The starting design was a 91-residue minibinder set against Acinetobacter SecB, a chaperone of protein export.

Target sequence: MSKAKSPINEALENIFLKNILLKSIRAENHHFDVELNPDIKYKVLLKHKVIQSSLLESTDHSQHLLRVSLSYGVKWVAEEDASKELAIIEADYMAEYKLKKVISDEAVDAFCLKNTGHNVWPYWRELVSTTTQRLGLPNLTLPLQKPVKES

Starting binder: MTEKKIRITPRDKDGKVLLPEDQQPEINLFEDDDGDIWIEYDPSVDQDDPNIQLVTLIPVGGGKNPSAILFAPAGVDIDALEEQFQELVNQ

A model of the two together, with the target as the first chain:
Amino acid sequence: MSKAKSPINEALENIFLKNILLKSIRAENHHFDVELNPDIKYKVLLKHKVIQSSLLESTDHSQHLLRVSLSYGVKWVAEEDASKELAIIEADYMAEYKLKKVISDEAVDAFCLKNTGHNVWPYWRELVSTTTQRLGLPNLTLPLQKPVKES
Amino acid sequence: MTEKKIRITPRDKDGKVLLPEDQQPEINLFEDDDGDIWIEYDPSVDQDDPNIQLVTLIPVGGGKNPSAILFAPAGVDIDALEEQFQELVNQ
Repeated sequence: MSKAKSPINEALENIFLKNILLKSIRAENHHFDVELNPDIKYKVLLKHKVIQSSLLESTDHSQHLLRVSLSYGVKWVAEEDASKELAIIEADYMAEYKLKKVISDEAVDAFCLKNTGHNVWPYWRELVSTTTQRLGLPNLTLPLQKPVKES
Repeated sequence: MTEKKIRITPRDKDGKVLLPEDQQPEINLFEDDDGDIWIEYDPSVDQDDPNIQLVTLIPVGGGKNPSAILFAPAGVDIDALEEQFQELVNQ
């Protein structure tokens, strides 16, 4: 039956990582100093979204690229008022993939939503770790995204 | 910033509730003026606990829809969890 293969499996067989680029970074410490103010209470907020995707084709139609833009963020906000930003790190990434052959739009969409964030996550983890140190922020080691086992 | 709280009931693929009601995660969502969704994150959770896994939830609808990062019990049906999350976020 032609649908024995799920859209995500169709994508995984045909989409190969070419590059991950950091497109932009914003990092600010707005006077957040736990050593000077040890009683400060704050929340940590995370952002993760797929901004857009683009499927590009060579002029002779023989080569296909998928570019996915993602946005990540972490910010420290006052516990009493989440509008009060104490510090922030934001980054936009572009993940670029080569397609072995044309695949369904459904397979591309599933990949963009389910896999690209997983591919970029280690880059984001490293950026947060080094940037918190440079800004004098409390150390923050983001978790590993472990593969989900199929049973 | 606009705050919203939702409660997630993790289920396995057979529909069995995996956590007692008092242990079901609450997710605090904050929408900023640009329309970006921020999720409260608790860095004190033990990442090495084998009964917990990091789950990224991506609601249907493309680039403006929130993604959530949460810890869920092993054996959770991730597709069902994503559907539940999307329904609750859109209420």

All structures and binding effects described here came from computation, with none measured experimentally.

The binder's third strand paired with a SecB strand through backbone hydrogen bonds from Ile39 and Tyr41 to target Leu46 and Val44. Binder Trp38 and Asp36 lay against the target's sheet, while the fourth and fifth strands reached SecB's helical residues Leu113 and Trp121. Each trial altered the best design so far, called the parent. Residues belong to the binder unless assigned to SecB or the target.

The first trial combined Pro59→Phe, at a fourth-strand position without steady contact, and Ile69→Tyr, where the fifth strand touched target Trp121. Predicted binding was about the same, and the parent stayed. Tyr69 added target Leu46 and a hydrogen bond to His48, while Phe59 found no partner, so extra contacts alone did not ensure a gain.

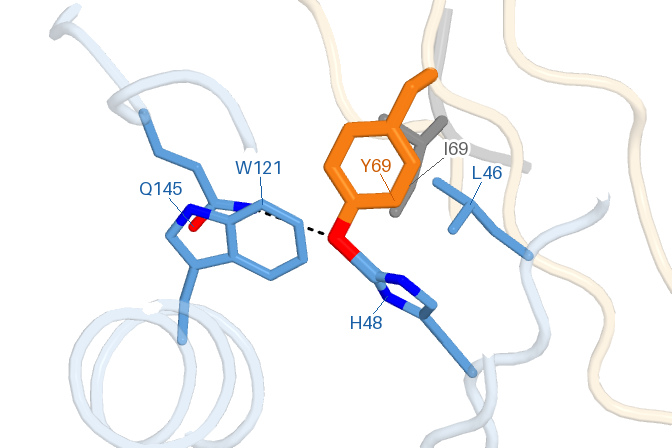
Ile69→Tyr, with the old side chain gray, the new one orange, and target Leu46, His48 and Trp121 blue. Only one of the repeated predictions is pictured each time, with dashes for its possible hydrogen bonds; the text counts only contacts that most of the models share.

Next came Ile58→Pro and Asn65→Tyr, whose original residues rested on target Leu113 and grazed Lys49, respectively. The pair was computed to be favorable and was carried forward. Pro58 met target Lys114 and neighboring Pro59 reached target His48, but Tyr65 had no steady contact. Proline's restricted backbone may have repositioned the strand, though neither change was tested alone.

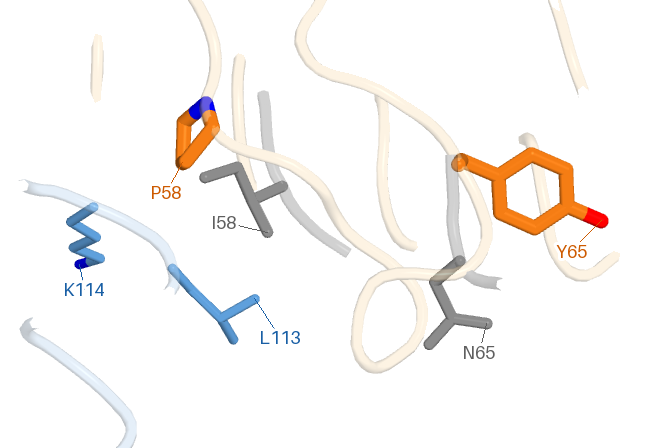
Ile58→Pro and Asn65→Tyr, with target Leu113 and Lys114.

Trp38→Val was tried with Pro59→Leu. The tryptophan covered target Leu45 to Lys47, Gly73 to Lys75, Ile88 and Glu90; the proline touched target His48 and Leu113. This design was predicted to bind far worse. Val38 reached only the first of those stretches, and Leu59 lost contact. A small side chain probably could not replace a ring spanning several strands.

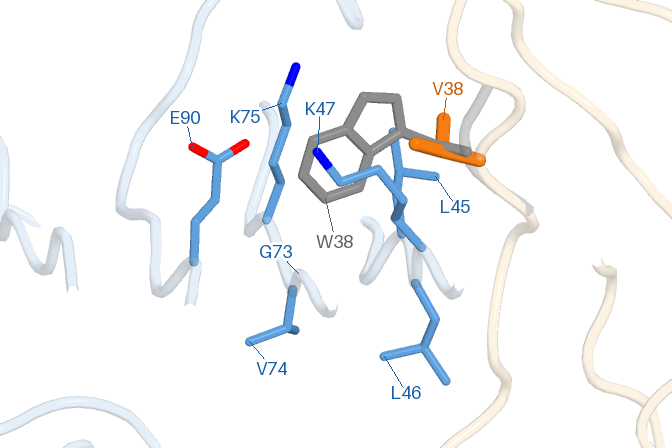
Trp38→Val beside target Leu45, Lys47, Val74 and Lys75.

Leu54→Phe, on the fourth strand against target Pro143, was then combined with Pro59→Phe and Ile69→Tyr. Pro59 touched target His48 and Leu113, and Ile69 target Trp121 and Pro143. The predicted effect was positive, making this the parent. Phe54 spanned target Trp121, Pro143 and Gln145, Tyr69 met target Leu46, His48 and Trp121, and Phe59 made no lasting contact. Because the other two changes had been neutral on an earlier parent, Phe54 plausibly contributed, perhaps by joining Tyr69 around SecB's tryptophan.

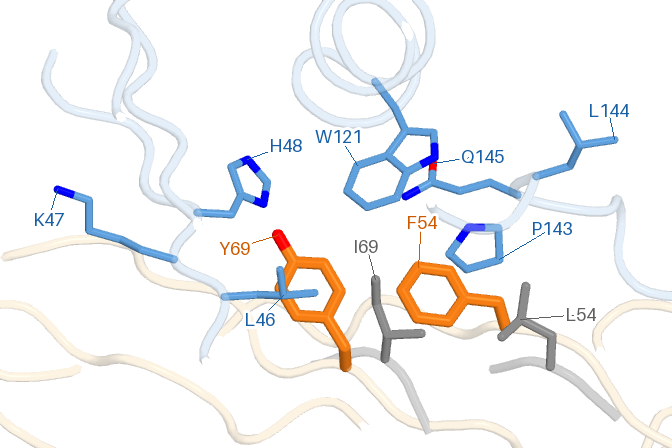
Leu54→Phe and Ile69→Tyr near target Leu46, His48, Trp121 and Pro143.

The following trial made Gln47→Phe and Tyr65→Ile. Loop residue Gln47 hydrogen-bonded to the backbone of target Thr141 and touched Pro143; Tyr65 by now lay on target Leu113 and shared a backbone bond with Val50. The changes were expected to hurt. Ile65 preserved both contacts, whereas Phe47 kept only the packing, suggesting a cost from the lost hydrogen bond.

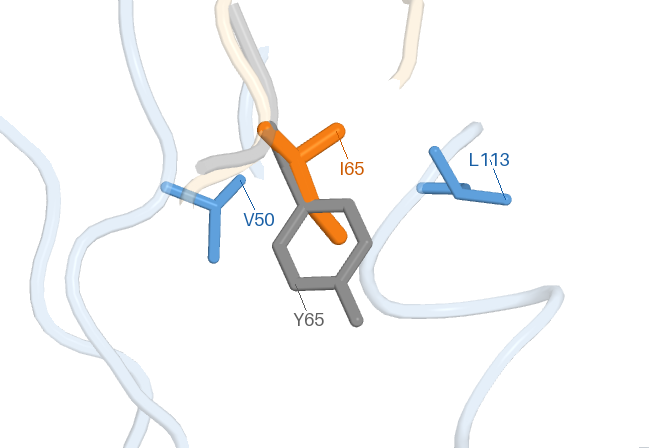
Tyr65→Ile with target Val50 and Leu113.

The same residues, with the same partners, then underwent Gln47→Tyr and Tyr65→Phe. The result was computed to be unfavorable. Phe65 retained its contacts, and Tyr47 touched target Pro143 without bonding to Thr141. That bond may again have mattered, although both trials also removed the Tyr65 hydroxyl.

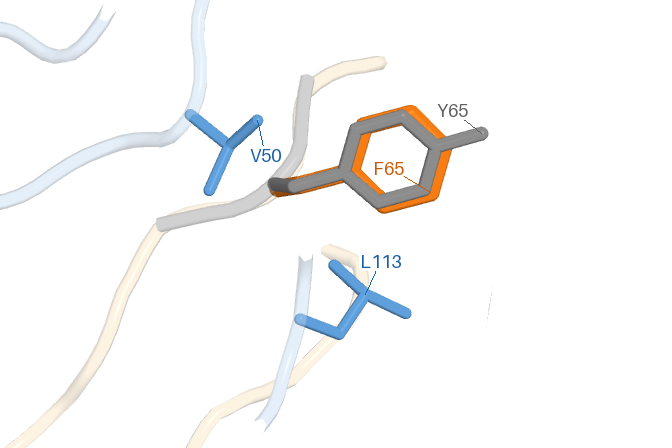
Tyr65→Phe with target Val50 and Leu113.

Trp38→Arg replaced the ring lying across SecB's sheet, alongside Pro58→Ile and Pro66→Gln. Pro58 now only brushed target Leu113, and Pro66 target His48 and Lys49. Predicted binding hardly moved, and the parent remained. Arg38 covered less of the sheet and sat near target Lys47 and Lys75, but formed a salt bridge with Glu90. Ile58 settled on target Leu113 and Lys114, while Gln66 stayed peripheral. Gains may have offset losses.

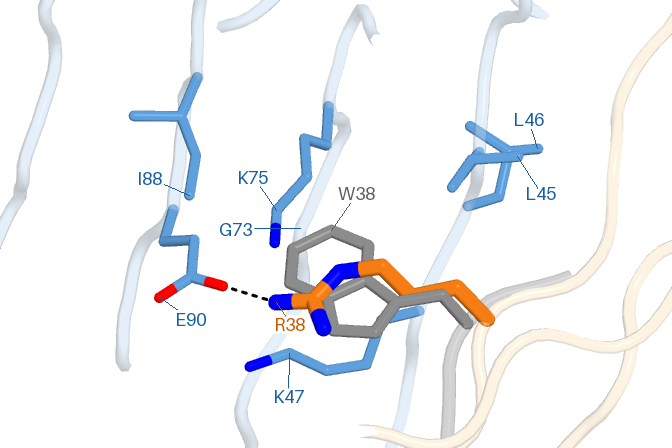
Trp38→Arg among target Lys47, Lys75 and Glu90.

Asp36→Asn and Phe54→Pro altered the aspartate salt-bridged to target Lys47 and Lys49 and the ring on target Trp121, Pro143 and Gln145. The variant was predicted to bind worse. Asn36 hydrogen-bonded to target Lys49 but lacked the charge for salt bridges, and Pro54 kept only target Pro143. Either loss could have been responsible.

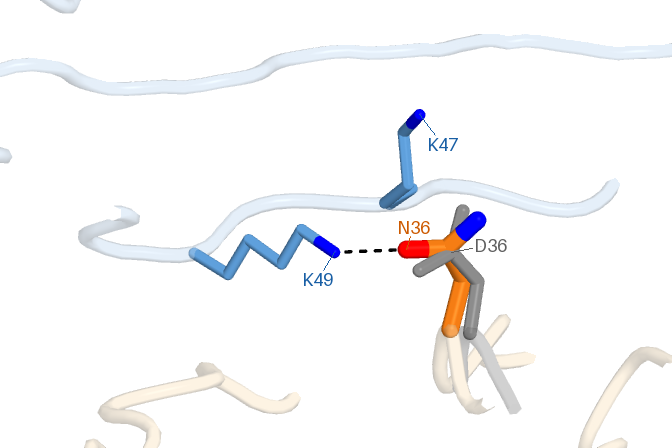
Asp36→Asn beside target Lys47 and Lys49.

Met1→Gln, Lys13→His and Pro58→Trp came together. Met1 lay on target Leu45 and Ala82, while Lys13 and Pro58 skimmed target Glu150 and Leu113. Their predicted effect was negative. Gln1 contacted only target Ser83, and His13 had no steady partner. Trp58 gained packing on target His48 and Leu113, but Ser67 lost its own against that histidine. Giving up methionine's nonpolar contacts may have outweighed the gains.

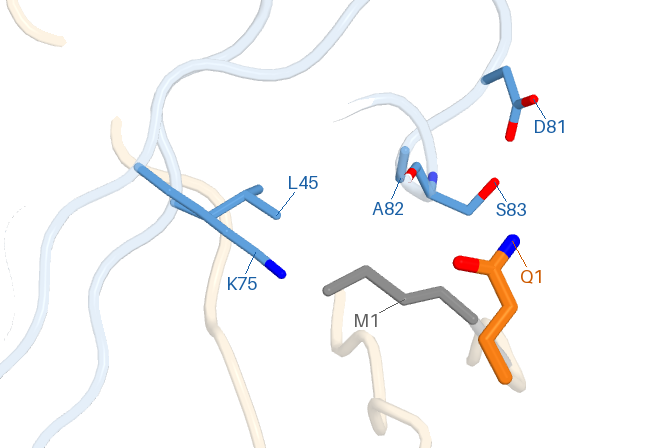
Met1→Gln near target Leu45, Ala82 and Ser83.

Ile39→His and Tyr41→Phe involved the two strand-pairing residues, of which Tyr41 also nestled among target Val44, Leu46, Leu140, Leu142 and Pro143. The combination was computed to be unfavorable. All those contacts survived, and His39 added packing on target Leu46, so the contacts did not explain the result.

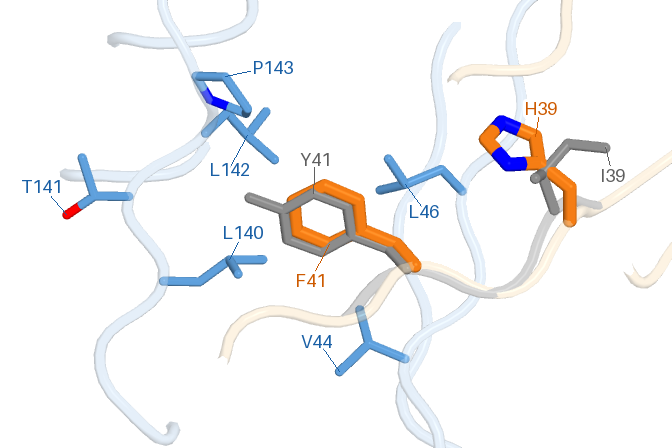
Ile39→His and Tyr41→Phe with target Val44, Leu46, Leu142 and Pro143.

Tyr41→Met, in that same nonpolar cluster, was paired with Glu40→Asp, where glutamate lay along target Lys43 and Leu45. This was expected to hurt greatly. Met41 kept its backbone bond but packed only against target Leu46, and Asp40 no longer reached target Lys43. An aromatic ring was probably better shaped to connect SecB's strand and loop.

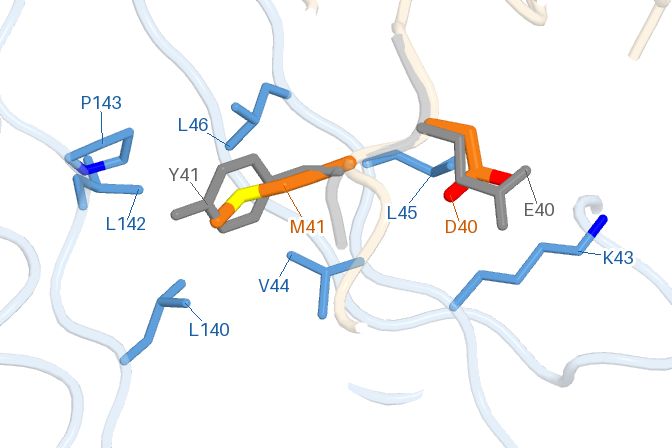
Glu40→Asp and Tyr41→Met with target Lys43, Leu45, Leu46 and Pro143.

Asp36→Arg and Phe54→Leu revisited the residues facing SecB's lysine pair and its Trp121 patch. The predicted effect was strongly negative. Arg36 lost both salt bridges and put positive charge near target Lys47, while Leu54 held target Trp121 and Pro143 but not Gln145. Charge repulsion likely compounded the reduced packing.

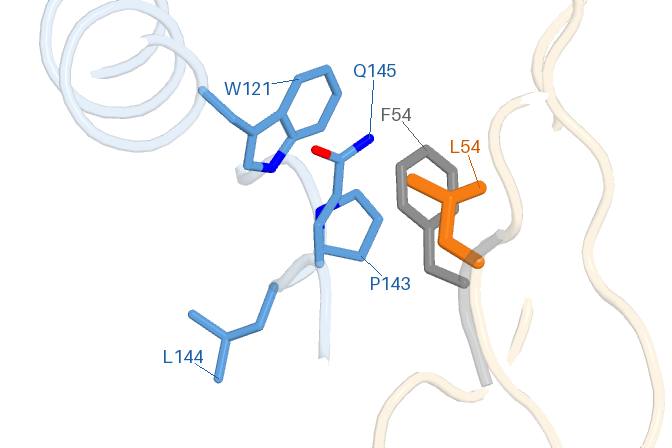
Phe54→Leu against target Trp121, Pro143 and Gln145.

Met1→Lys and Glu82→Asp changed the methionine on target Leu45 and Ala82 and a helix residue salt-bridged to target Lys114. The design was predicted to bind worse. Neither replacement held a steady contact. Lysine presumably suited the nonpolar spot poorly, and aspartate may have been too short to bridge.

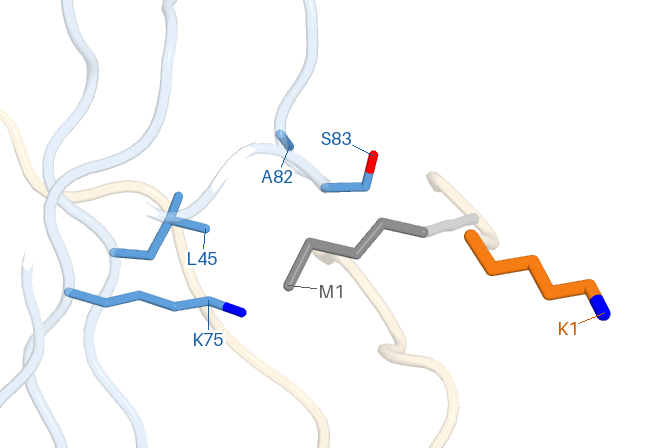
Met1→Lys near target Leu45, Lys75 and Ala82.

In the next trial, Ile39→Val accompanied Pro66→Ala. Ile39 shared a backbone bond with target Leu46, and Pro66 lay at the fringe of target His48 and Lys49. The pair was expected to help, and it entered the parent. Val39 kept the bond and Ala66 remained marginal, but Asp36, Val60 and Tyr65 gained packing on target Lys49, Leu113 and Val50, respectively, as some contacts with target His48 disappeared. The smaller residues may have let the sheet settle differently.

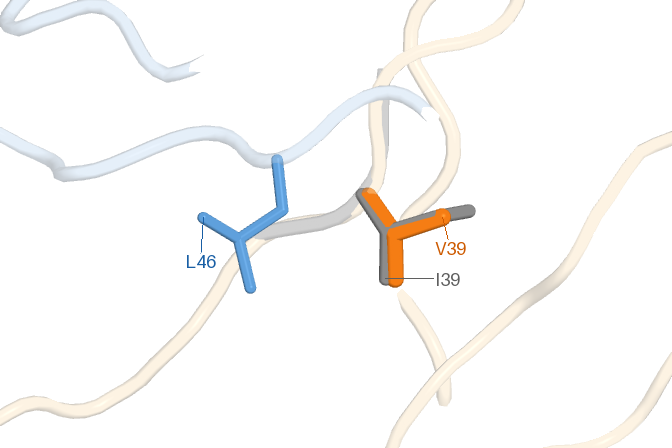
Ile39→Val beside target Leu46.

Trp38→Tyr, at the broad contact with SecB's sheet, came with Ile78→Gln, where the helix touched target Lys146. The computed effect was roughly neutral, and neither was kept. Tyr38 retained target Leu45 to Lys47 and Lys75, and Gln78 met target Val148. Like arginine and unlike valine, tyrosine reached target Lys75, which suggested that reach mattered here.

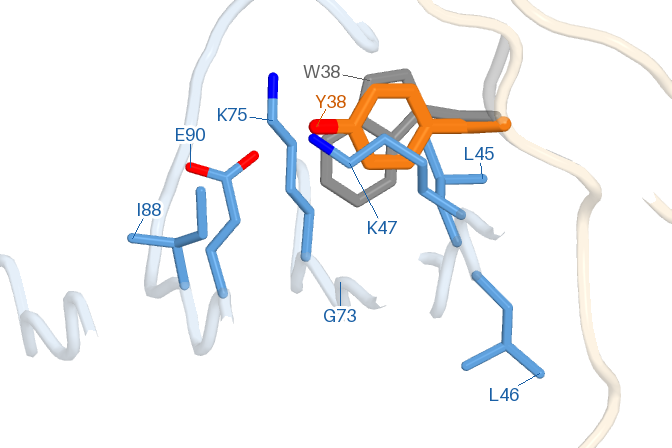
Trp38→Tyr over target Leu45, Lys47 and Lys75.

Gln47→Tyr, Tyr69→Phe and Asp79→Glu followed. Gln47 bonded to target Thr141, Tyr69 lay on target Leu46 and Trp121, and Asp79 grazed target Ser151. With little difference in predicted binding, the parent stood. This time Tyr47 kept the hydrogen bond and packed along target Thr141 to Pro143. Phe69 held both partners and added target His48, while Glu79 had none. The hydroxyl at position 69 therefore seemed dispensable.

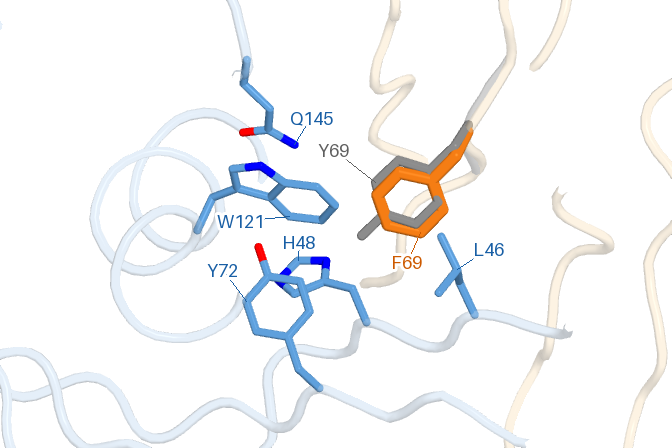
Tyr69→Phe among target Leu46, His48 and Trp121.

Val39→His and Tyr69→Ile replaced the backbone partner of target Leu46 and the ring against target Leu46 and Trp121. Together they were computed to be unfavorable. His39 added packing and a hydrogen bond to target Leu46, and Ile69 touched target Leu46, Trp121 and Pro143, so the contacts offered no clear cause. Both designs containing His39 had fared worse, hinting that histidine suited this strand poorly.

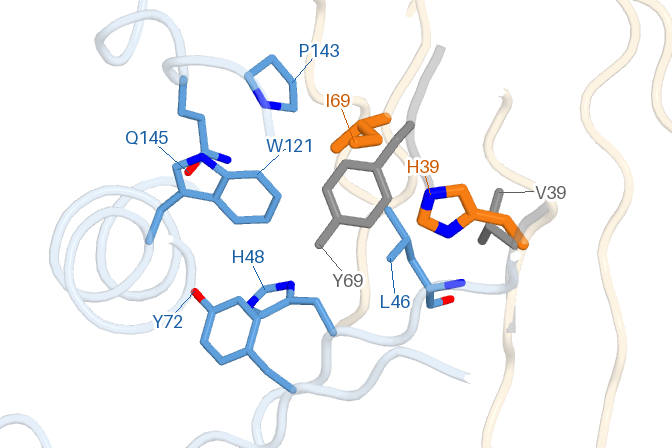
Val39→His and Tyr69→Ile with target Leu46, Trp121 and Pro143.

The best design overall carried Ile39→Val, Leu54→Phe, Ile58→Pro, Pro59→Phe, Asn65→Tyr, Pro66→Ala and Ile69→Tyr. It was predicted to bind far better than the start, with a confidently modelled interface.

Final binder: MTEKKIRITPRDKDGKVLLPEDQQPEINLFEDDDGDIWVEYDPSVDQDDPNIQFVTLPFVGGGKYASAYLFAPAGVDIDALEEQFQELVNQ

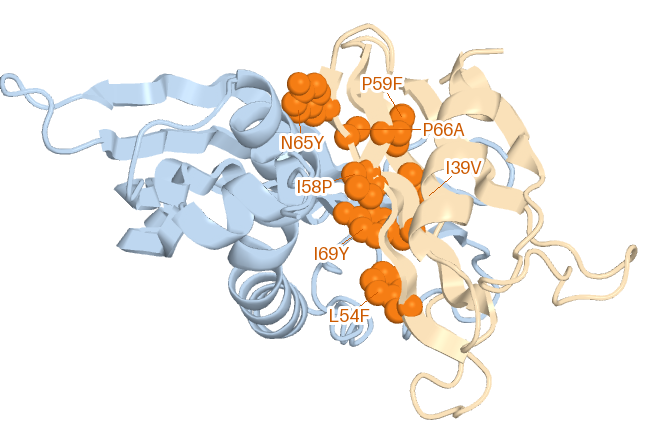
The final complex, with SecB pale blue, the binder pale orange and the changed side chains as orange spheres.

For this target, the predictions favored backbone pairing with SecB Val44 and Leu46, using a small β-branched residue at binder position 39 and tyrosine at 41. They favored a large side chain at 38 to span the sheet, aspartate at 36 for target Lys47 and Lys49, and aromatic rings at 54 and 69 around target Trp121. At the edges, they supported keeping Met1, Tyr65, Glu82 and a residue at 47 able to hydrogen-bond to target Thr141. They argued against positive or neutral replacements at 36, small residues at 38 or 54, histidine at 39, loss of the ring at 41 and polar residues at 1. Since every trial combined changes, each of these preferences remains an inference.